Editing a nanobody against molybdopterin adenylyltransferase

Our target is bacterial molybdopterin adenylyltransferase: MLRVGILTVSDRATAGVYEDRGGPAVRDFCEANLADHAGGWEPHSRVVPDEPPQIREAVLDLINEGCRLIIATGGTGPTARDVTPEAILPLLDKELPGFAEKMRADAWDEVPTAILARQACGVRGNALILTLPGSPKAIPQCLGAVWGAVPHCLKLIADNRPADV

Our starting nanobody, numbered sequentially along its chain, is: QVQLVESGGGSVQAGGSLRLSCAASGSSFIIIRMGWYRQAPGKQRELVAAIIGYRTKQYADFVKGRFTISRDNAKNTVYLQMNSLKPEDTAVYYCKAYVLLLGGPLRLAKYWGQGTQVTVSS

Predicted structure:
Amino acid sequence: MLRVGILTVSDRATAGVYEDRGGPAVRDFCEANLADHAGGWEPHSRVVPDEPPQIREAVLDLINEGCRLIIATGGTGPTARDVTPEAILPLLDKELPGFAEKMRADAWDEVPTAILARQACGVRGNALILTLPGSPKAIPQCLGAVWGAVPHCLKLIADNRPADV
Amino acid sequence: QVQLVESGGGSVQAGGSLRLSCAASGSSFIIIRMGWYRQAPGKQRELVAAIIGYRTKQYADFVKGRFTISRDNAKNTVYLQMNSLKPEDTAVYYCKAYVLLLGGPLRLAKYWGQGTQVTVSS
Repeated sequence: MLRVGILTVSDRATAGVYEDRGGPAVRDFCEANLADHAGGWEPHSRVVPDEPPQIREAVLDLINEGCRLIIATGGTGPTARDVTPEAILPLLDKELPGFAEKMRADAWDEVPTAILARQACGVRGNALILTLPGSPKAIPQCLGAVWGAVPHCLKLIADNRPADV
Repeated sequence: QVQLVESGGGSVQAGGSLRLSCAASGSSFIIIRMGWYRQAPGKQRELVAAIIGYRTKQYADFVKGRFTISRDNAKNTVYLQMNSLKPEDTAVYYCKAYVLLLGGPLRLAKYWGQGTQVTVSS
């Protein structure tokens, strides 16, 4: 059983002003690409505001629920309200900058503004943490760009001890 | 709605090559995953190759090295170049696509092509 944490970072989705489209796009991507995974998979979902303490708490809660893959969407742009990288980077035991580099490079031909994204990606304990832009169009492109590395990474870190708060 | 149109099947001698294509058409969709399955008579349908997103490729162990999957993103078309074909590759080859439908509520949809016959003779 692969548990996948799906974290939406959005003030507007948290307030109910805007329907969360990021979380469902991540779930749909996982359904398409983990449907045949041996042992199955299940989503664990959270929606939090663009506040670093709540973002960190949600990530740590998902890790404590046994999520081995955590995908956070939203808050990766360059504006003052975009704080997801700043919330996530201190949690990482090891940053894996190649994930974000590949996501941006793969998107460049289709979306030249992809270089404005500030995804933070890395590992904490036995969990791989990926951050993505919040757009439902960007989510499958970003995940697709790096998906070839995700199963292998999860295998490599499987024996790492779960991170504590 | 999305339609998948397959082409490129046929008959070939062992050691020969074929190139399959599958074009996805419709309005307001993003391809999450697209690829090829095959079904020989009396057997279950099995994965051959897939592309995830634009460029990430997966291959079944039995075809690695002989087949190459690729995608033309502008045409929403996926190709399977099949080289060094063997009689055991004889099957109906089906294109499958997972898409996000963007009109209205975001929705995952799955589509199959009608299938194209590949026959490899000794």

The structures and binding changes all come from computer modelling, not from measurement.

Let's begin in the binder's CDR2 with p.Arg55Ser. Arg55 forms salt bridges with the target's Asp106 and Asp109 and hydrogen bonds to the Asp106 backbone. Predicted affinity following this edit turns out about the same. Serine hydrogen bonds to the target's Lys102 and Asp106, which may make up for the lost charge. The starting design remains the current lead.

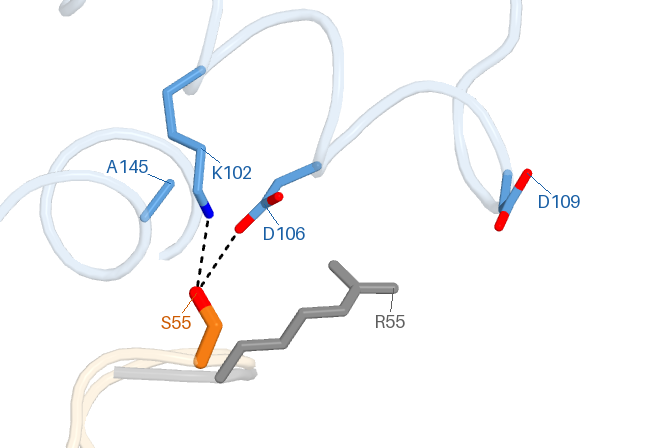
Here is p.Arg55Ser near target Lys102, Asp106, Asp109 and Ala145, with the old side chain gray, the new one orange and target residues blue. In every panel, a dashed line is a polar contact in that particular model; the text counts only contacts that most of the models share.

In CDR3, p.Pro105Gln replaces a proline that has no steady contact with the target. Introduced into the binder, it leaves the modelled affinity roughly conserved. Glutamine finds no lasting partner either, and although the binder's Gly104 loses its backbone hydrogen bond to target Arg21, that seems to cost little. We keep proline.

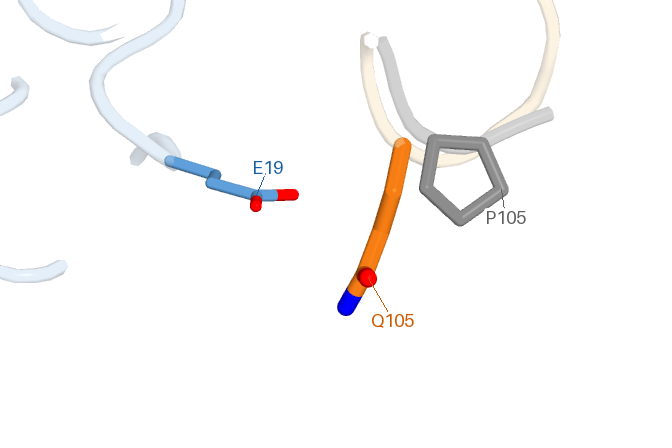
The edit p.Pro105Gln is shown with target Glu19.

Now take p.Arg55Leu, again replacing the arginine paired with the target's two aspartates. With this edit included, the binder is expected to fall far short of the current lead. No reliable binding pose emerges. Unlike serine, leucine offers no side-chain hydrogen bonds, a likely handicap beside charged groups.

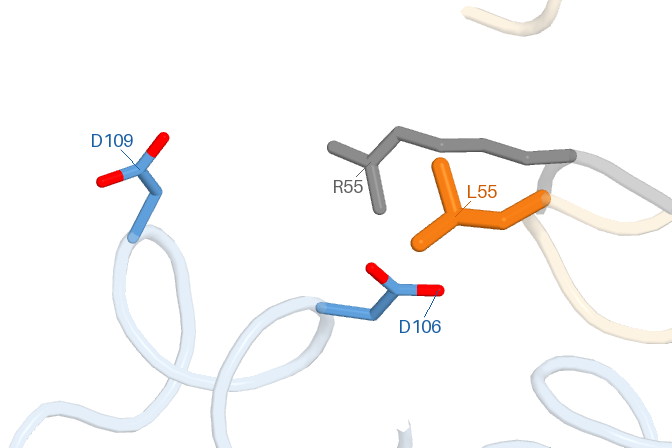
We see p.Arg55Leu with target Asp106 and Asp109.

In CDR1, p.Ile30Lys changes a residue that rests against the target's Lys137. Edited this way, the binder is predicted to bind much less strongly. The model cannot settle on a pose, perhaps because two positive charges would be brought together. We leave this edit behind.

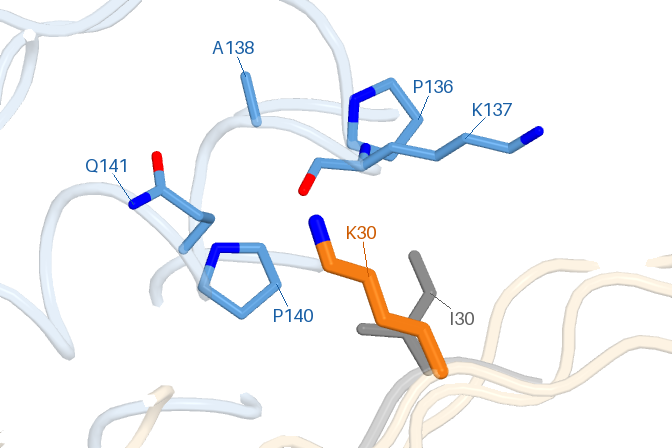
The p.Ile30Lys variant is laid onto the earlier pose, near target Lys137, Pro140 and Gln141.

With p.Leu106Trp, we change a CDR3 leucine lying against the target's Ala25 and Pro136. Compared with the current lead, the prediction is weaker binding. Tryptophan keeps Pro136 and reaches target Lys137 but leaves Ala25, and the binder's Gly104 loses its bond to target Arg21. The ring is probably too bulky to sit where leucine does.

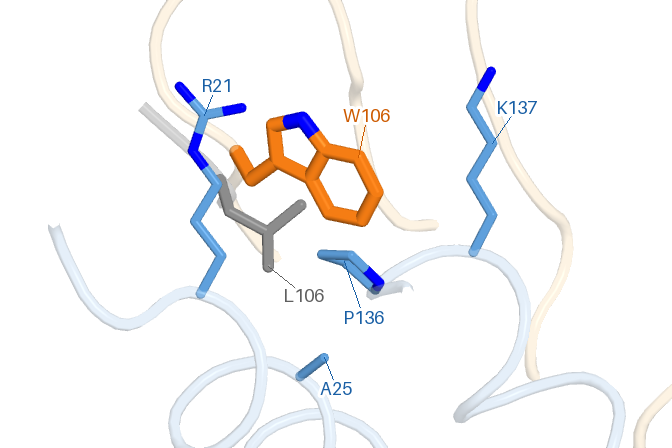
This is p.Leu106Trp among target Arg21, Ala25, Pro136 and Lys137.

The next variant pairs p.Tyr54Ala with p.Thr56Ile in CDR2. Tyr54 touches the target's Glu110 and Gln141, while Thr56 hydrogen bonds to the backbone of target Gly144. According to the prediction, the pair makes the binder far worse at holding the target. There is no dependable pose. A large contact surface and a hydrogen-bonding hydroxyl disappear together, so we cannot divide the blame.

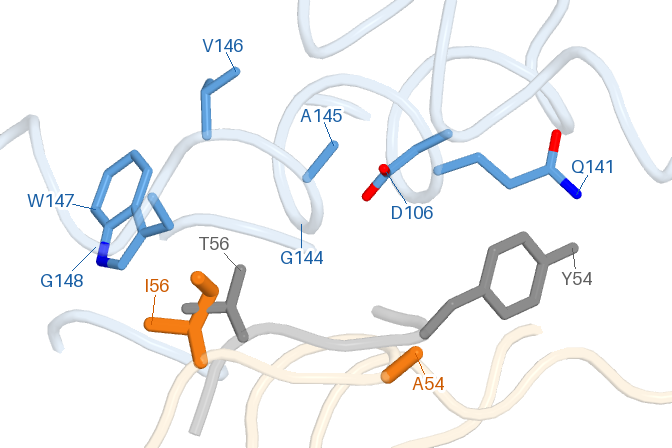
The edits p.Tyr54Ala and p.Thr56Ile appear with target Asp106, Gln141 and Gly144 through Gly148.

Consider p.Arg55Trp, at the arginine that engages target Asp106 and Asp109. Computed affinity following this edit turns out much lower, and the pose is uncertain. Taken with serine and leucine, this suggests that the site accepts a small polar group or a flexible positive one, but not a large, mostly hydrophobic one.

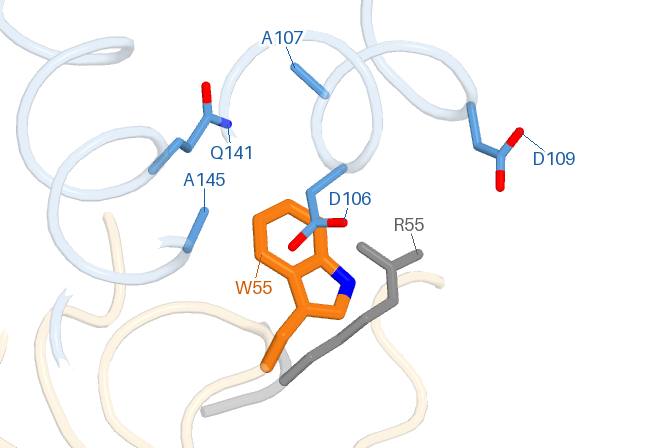
Here p.Arg55Trp is drawn with target Asp106, Ala107, Asp109, Gln141 and Ala145.

Then comes p.Thr56Asn, replacing the threonine bonded to the target's Gly144 backbone. This edit gives a predicted affinity that is compromised, again without a trustworthy pose. Asparagine can form hydrogen bonds, so polarity alone seems insufficient; threonine's shape and hydroxyl placement may matter. We are still working from the starting design.

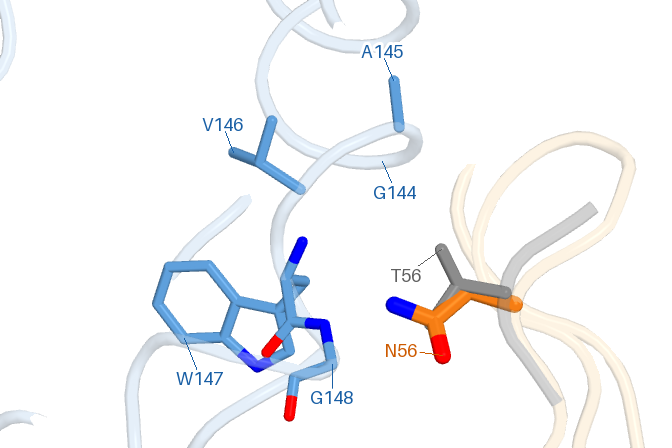
The edit p.Thr56Asn is shown beside target Gly144 through Gly148.

Now we combine p.Ile52Asn and p.Thr56Val. In CDR2, Ile52 nestles against the target's Phe29, Asn33 and Trp147, and Thr56 supplies that Gly144 bond. As long as both edits are included, the binder is expected to underperform the current lead. Asn52 only grazes Asn33 and Trp147, while Val56 meets target Trp147 and Gly148. The binder shifts, its Arg33 trading target Asn33 for Asp36. Losing hydrophobic contact, the hydroxyl or both could be responsible.

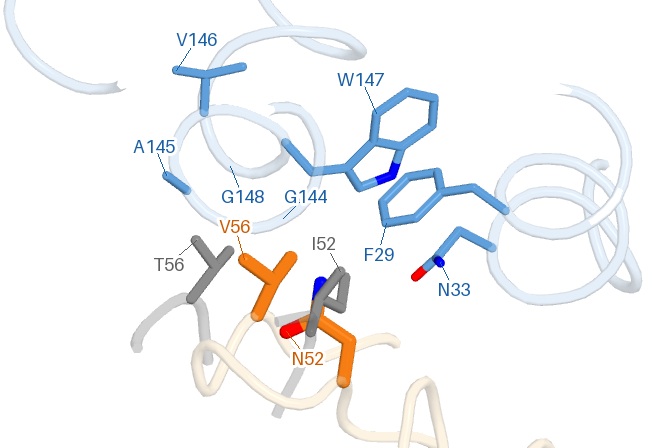
We see p.Ile52Asn and p.Thr56Val with target Phe29, Asn33, Gly144 and Trp147.

With p.Ile30Thr, we return to the isoleucine beside target Lys137. If edited this way, the binder is predicted to bind more strongly. Threonine keeps that contact and adds a hydrogen bond to target Gln141. The binder's Ile31 backbone also bonds to Gln141, while its Ile32 and Ile52 gain contact with target Pro140 and Gly144, respectively. A small, uncharged polar residue apparently lets the loops settle closer. This becomes the current lead.

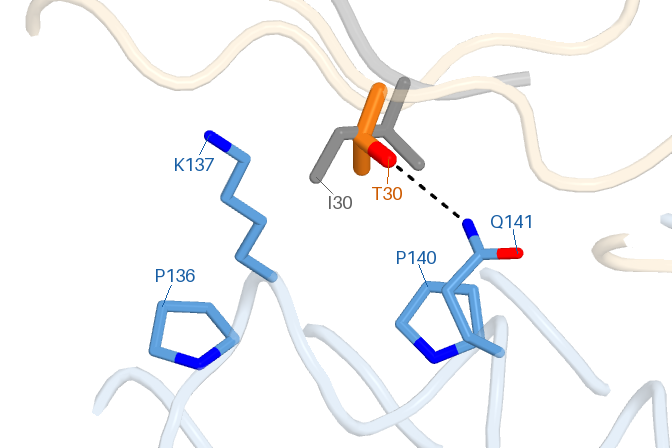
This is p.Ile30Thr near target Pro136, Lys137, Pro140 and Gln141.

On that background, p.Gly53Met replaces a CDR2 glycine that just brushes the target's Pro140, Gln141 and Gly144. Against the current lead, modelled binding is far weaker. Methionine presses on all three, but the binder moves, and its Thr30 and Ile31 lose their bonds to Gln141. There is probably too little room for this side chain, so glycine stays.

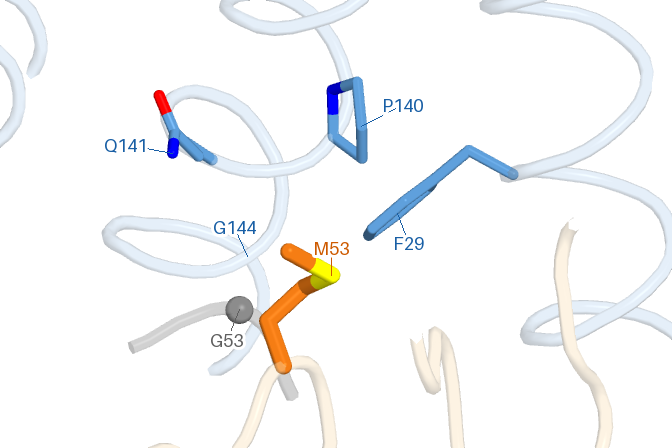
The edit p.Gly53Met appears with target Phe29, Pro140, Gln141 and Gly144.

In CDR3, p.Leu100Gln changes a leucine touching the target's Ala25 and Asp28. According to the prediction, it makes the binder better at holding the target. Glutamine stays against Asp28 and hydrogen bonds to it, and an amide is plausibly a better neighbor for a carboxylate than a hydrocarbon is. The current lead now carries Thr30 and Gln100.

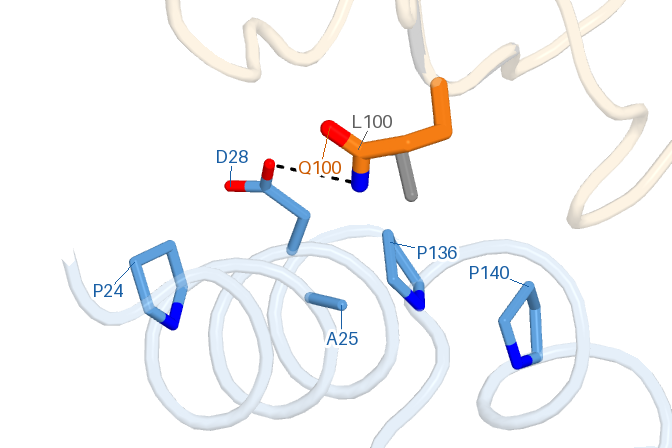
Here is p.Leu100Gln with target Pro24, Ala25, Asp28, Pro136 and Pro140.

Next is p.Leu106Ile, where the leucine now contacts target Arg21, Ala25 and Pro136. Predicted affinity following this edit turns out essentially unchanged. Isoleucine touches target Arg21, Pro24 and Pro136, and its similar size probably suits the spot. The binder's Gln100 moves from target Asp28 to Ala25, and the contacts don't explain why losing that hydrogen bond costs so little. We keep leucine.

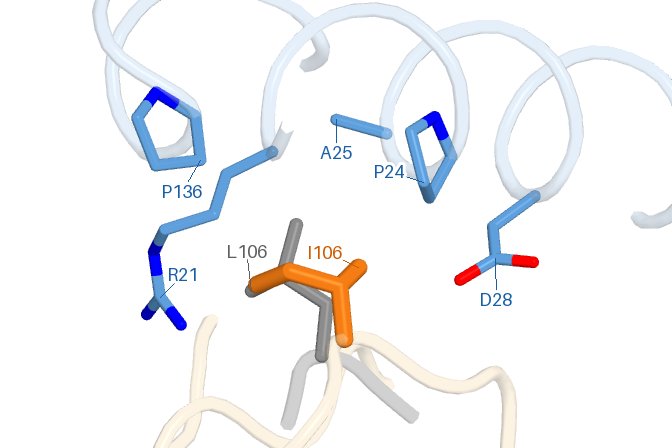
We see p.Leu106Ile among target Arg21, Pro24, Ala25, Asp28 and Pro136.

Take p.Tyr54His. In the current lead, Tyr54 lies against the target's Asp106, Ala107, Glu110 and Gln141, with a backbone hydrogen bond to Gln141. This edit gives a computed affinity that is severely compromised. Histidine makes only a glancing contact with Glu110, the binder's Ile31 loses its Gln141 bond, and its Arg55 ends up near the like-charged target Lys102. The smaller ring likely cannot span the site.

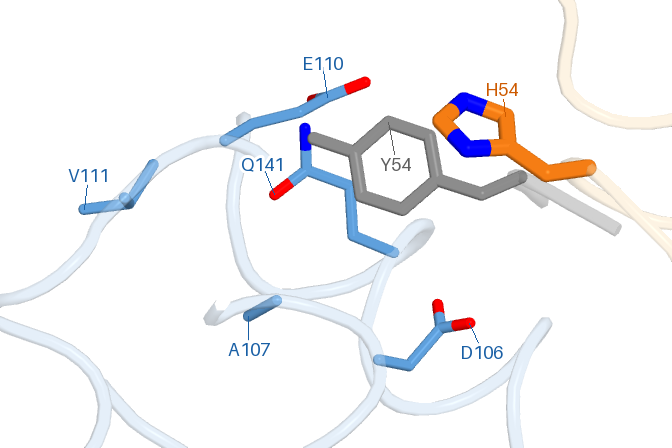
The edit p.Tyr54His is drawn with target Asp106, Ala107, Glu110, Val111 and Gln141.

Now pair p.Tyr54Arg with p.Gln100Asn, replacing that same broadly contacting tyrosine and the glutamine bonded to target Asp28. With both included, the binder is predicted to outbind the current lead. Arg54 forms salt bridges with target Asp106 and Glu110, touches Ala107 and hydrogen bonds to Gln141. Asn100 keeps the Asp28 hydrogen bond with less surface contact, while the binder's Ile31 loses its Gln141 bond. Arginine's reach and charge plausibly suit this acidic patch, but neither edit is tested alone. Both are carried forward.

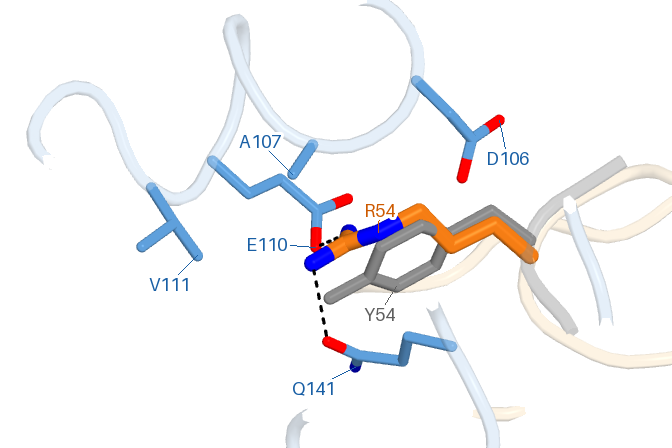
This is p.Tyr54Arg with target Asp106, Ala107, Glu110, Val111 and Gln141.

That variant is our best overall, with a confidently modelled interface and far stronger predicted binding than the start. It carries p.Ile30Thr, p.Tyr54Arg and p.Leu100Asn: QVQLVESGGGSVQAGGSLRLSCAASGSSFTIIRMGWYRQAPGKQRELVAAIIGRRTKQYADFVKGRFTISRDNAKNTVYLQMNSLKPEDTAVYYCKAYVNLLGGPLRLAKYWGQGTQVTVSS

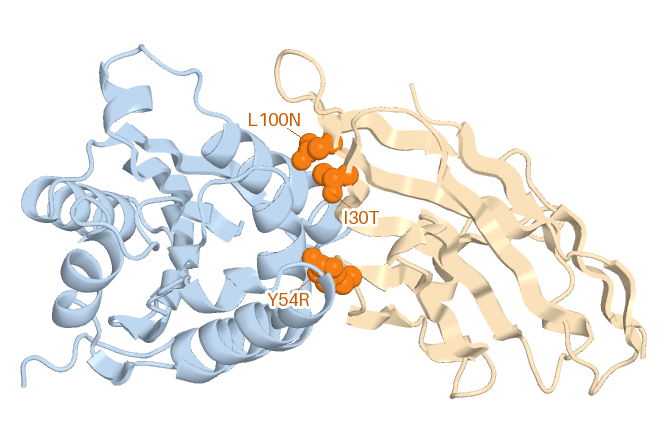
The final complex shows the target in pale blue, the binder in pale orange and the changed side chains as orange spheres.

So what does this target want? The predictions favor a CDR2 with hydrophobic Ile52 against target Phe29 and Trp147, glycine at 53, and Thr56 bonded to the target's Gly144 backbone. Facing the acidic patch around target Asp106 and Glu110, they favor a long side chain at binder position 54, arginine in the best design, and arginine or serine at 55.

In CDR3, they favor an amide at 100 for target Asp28 and a medium-sized aliphatic residue at 106 near target Pro136. Threonine is preferred at binder position 30, though its contacts are not prominent in the final model. The binder's Ile32, Arg33, Tyr98, Leu108 and Lys110 also hold the target helix spanning Asp28 to Asn33, but are never varied.

As for what to avoid, the predictions argue against lysine at binder position 30, bulk at 53, histidine at 54, large hydrophobic residues at 55, asparagine at 56 and tryptophan at 106.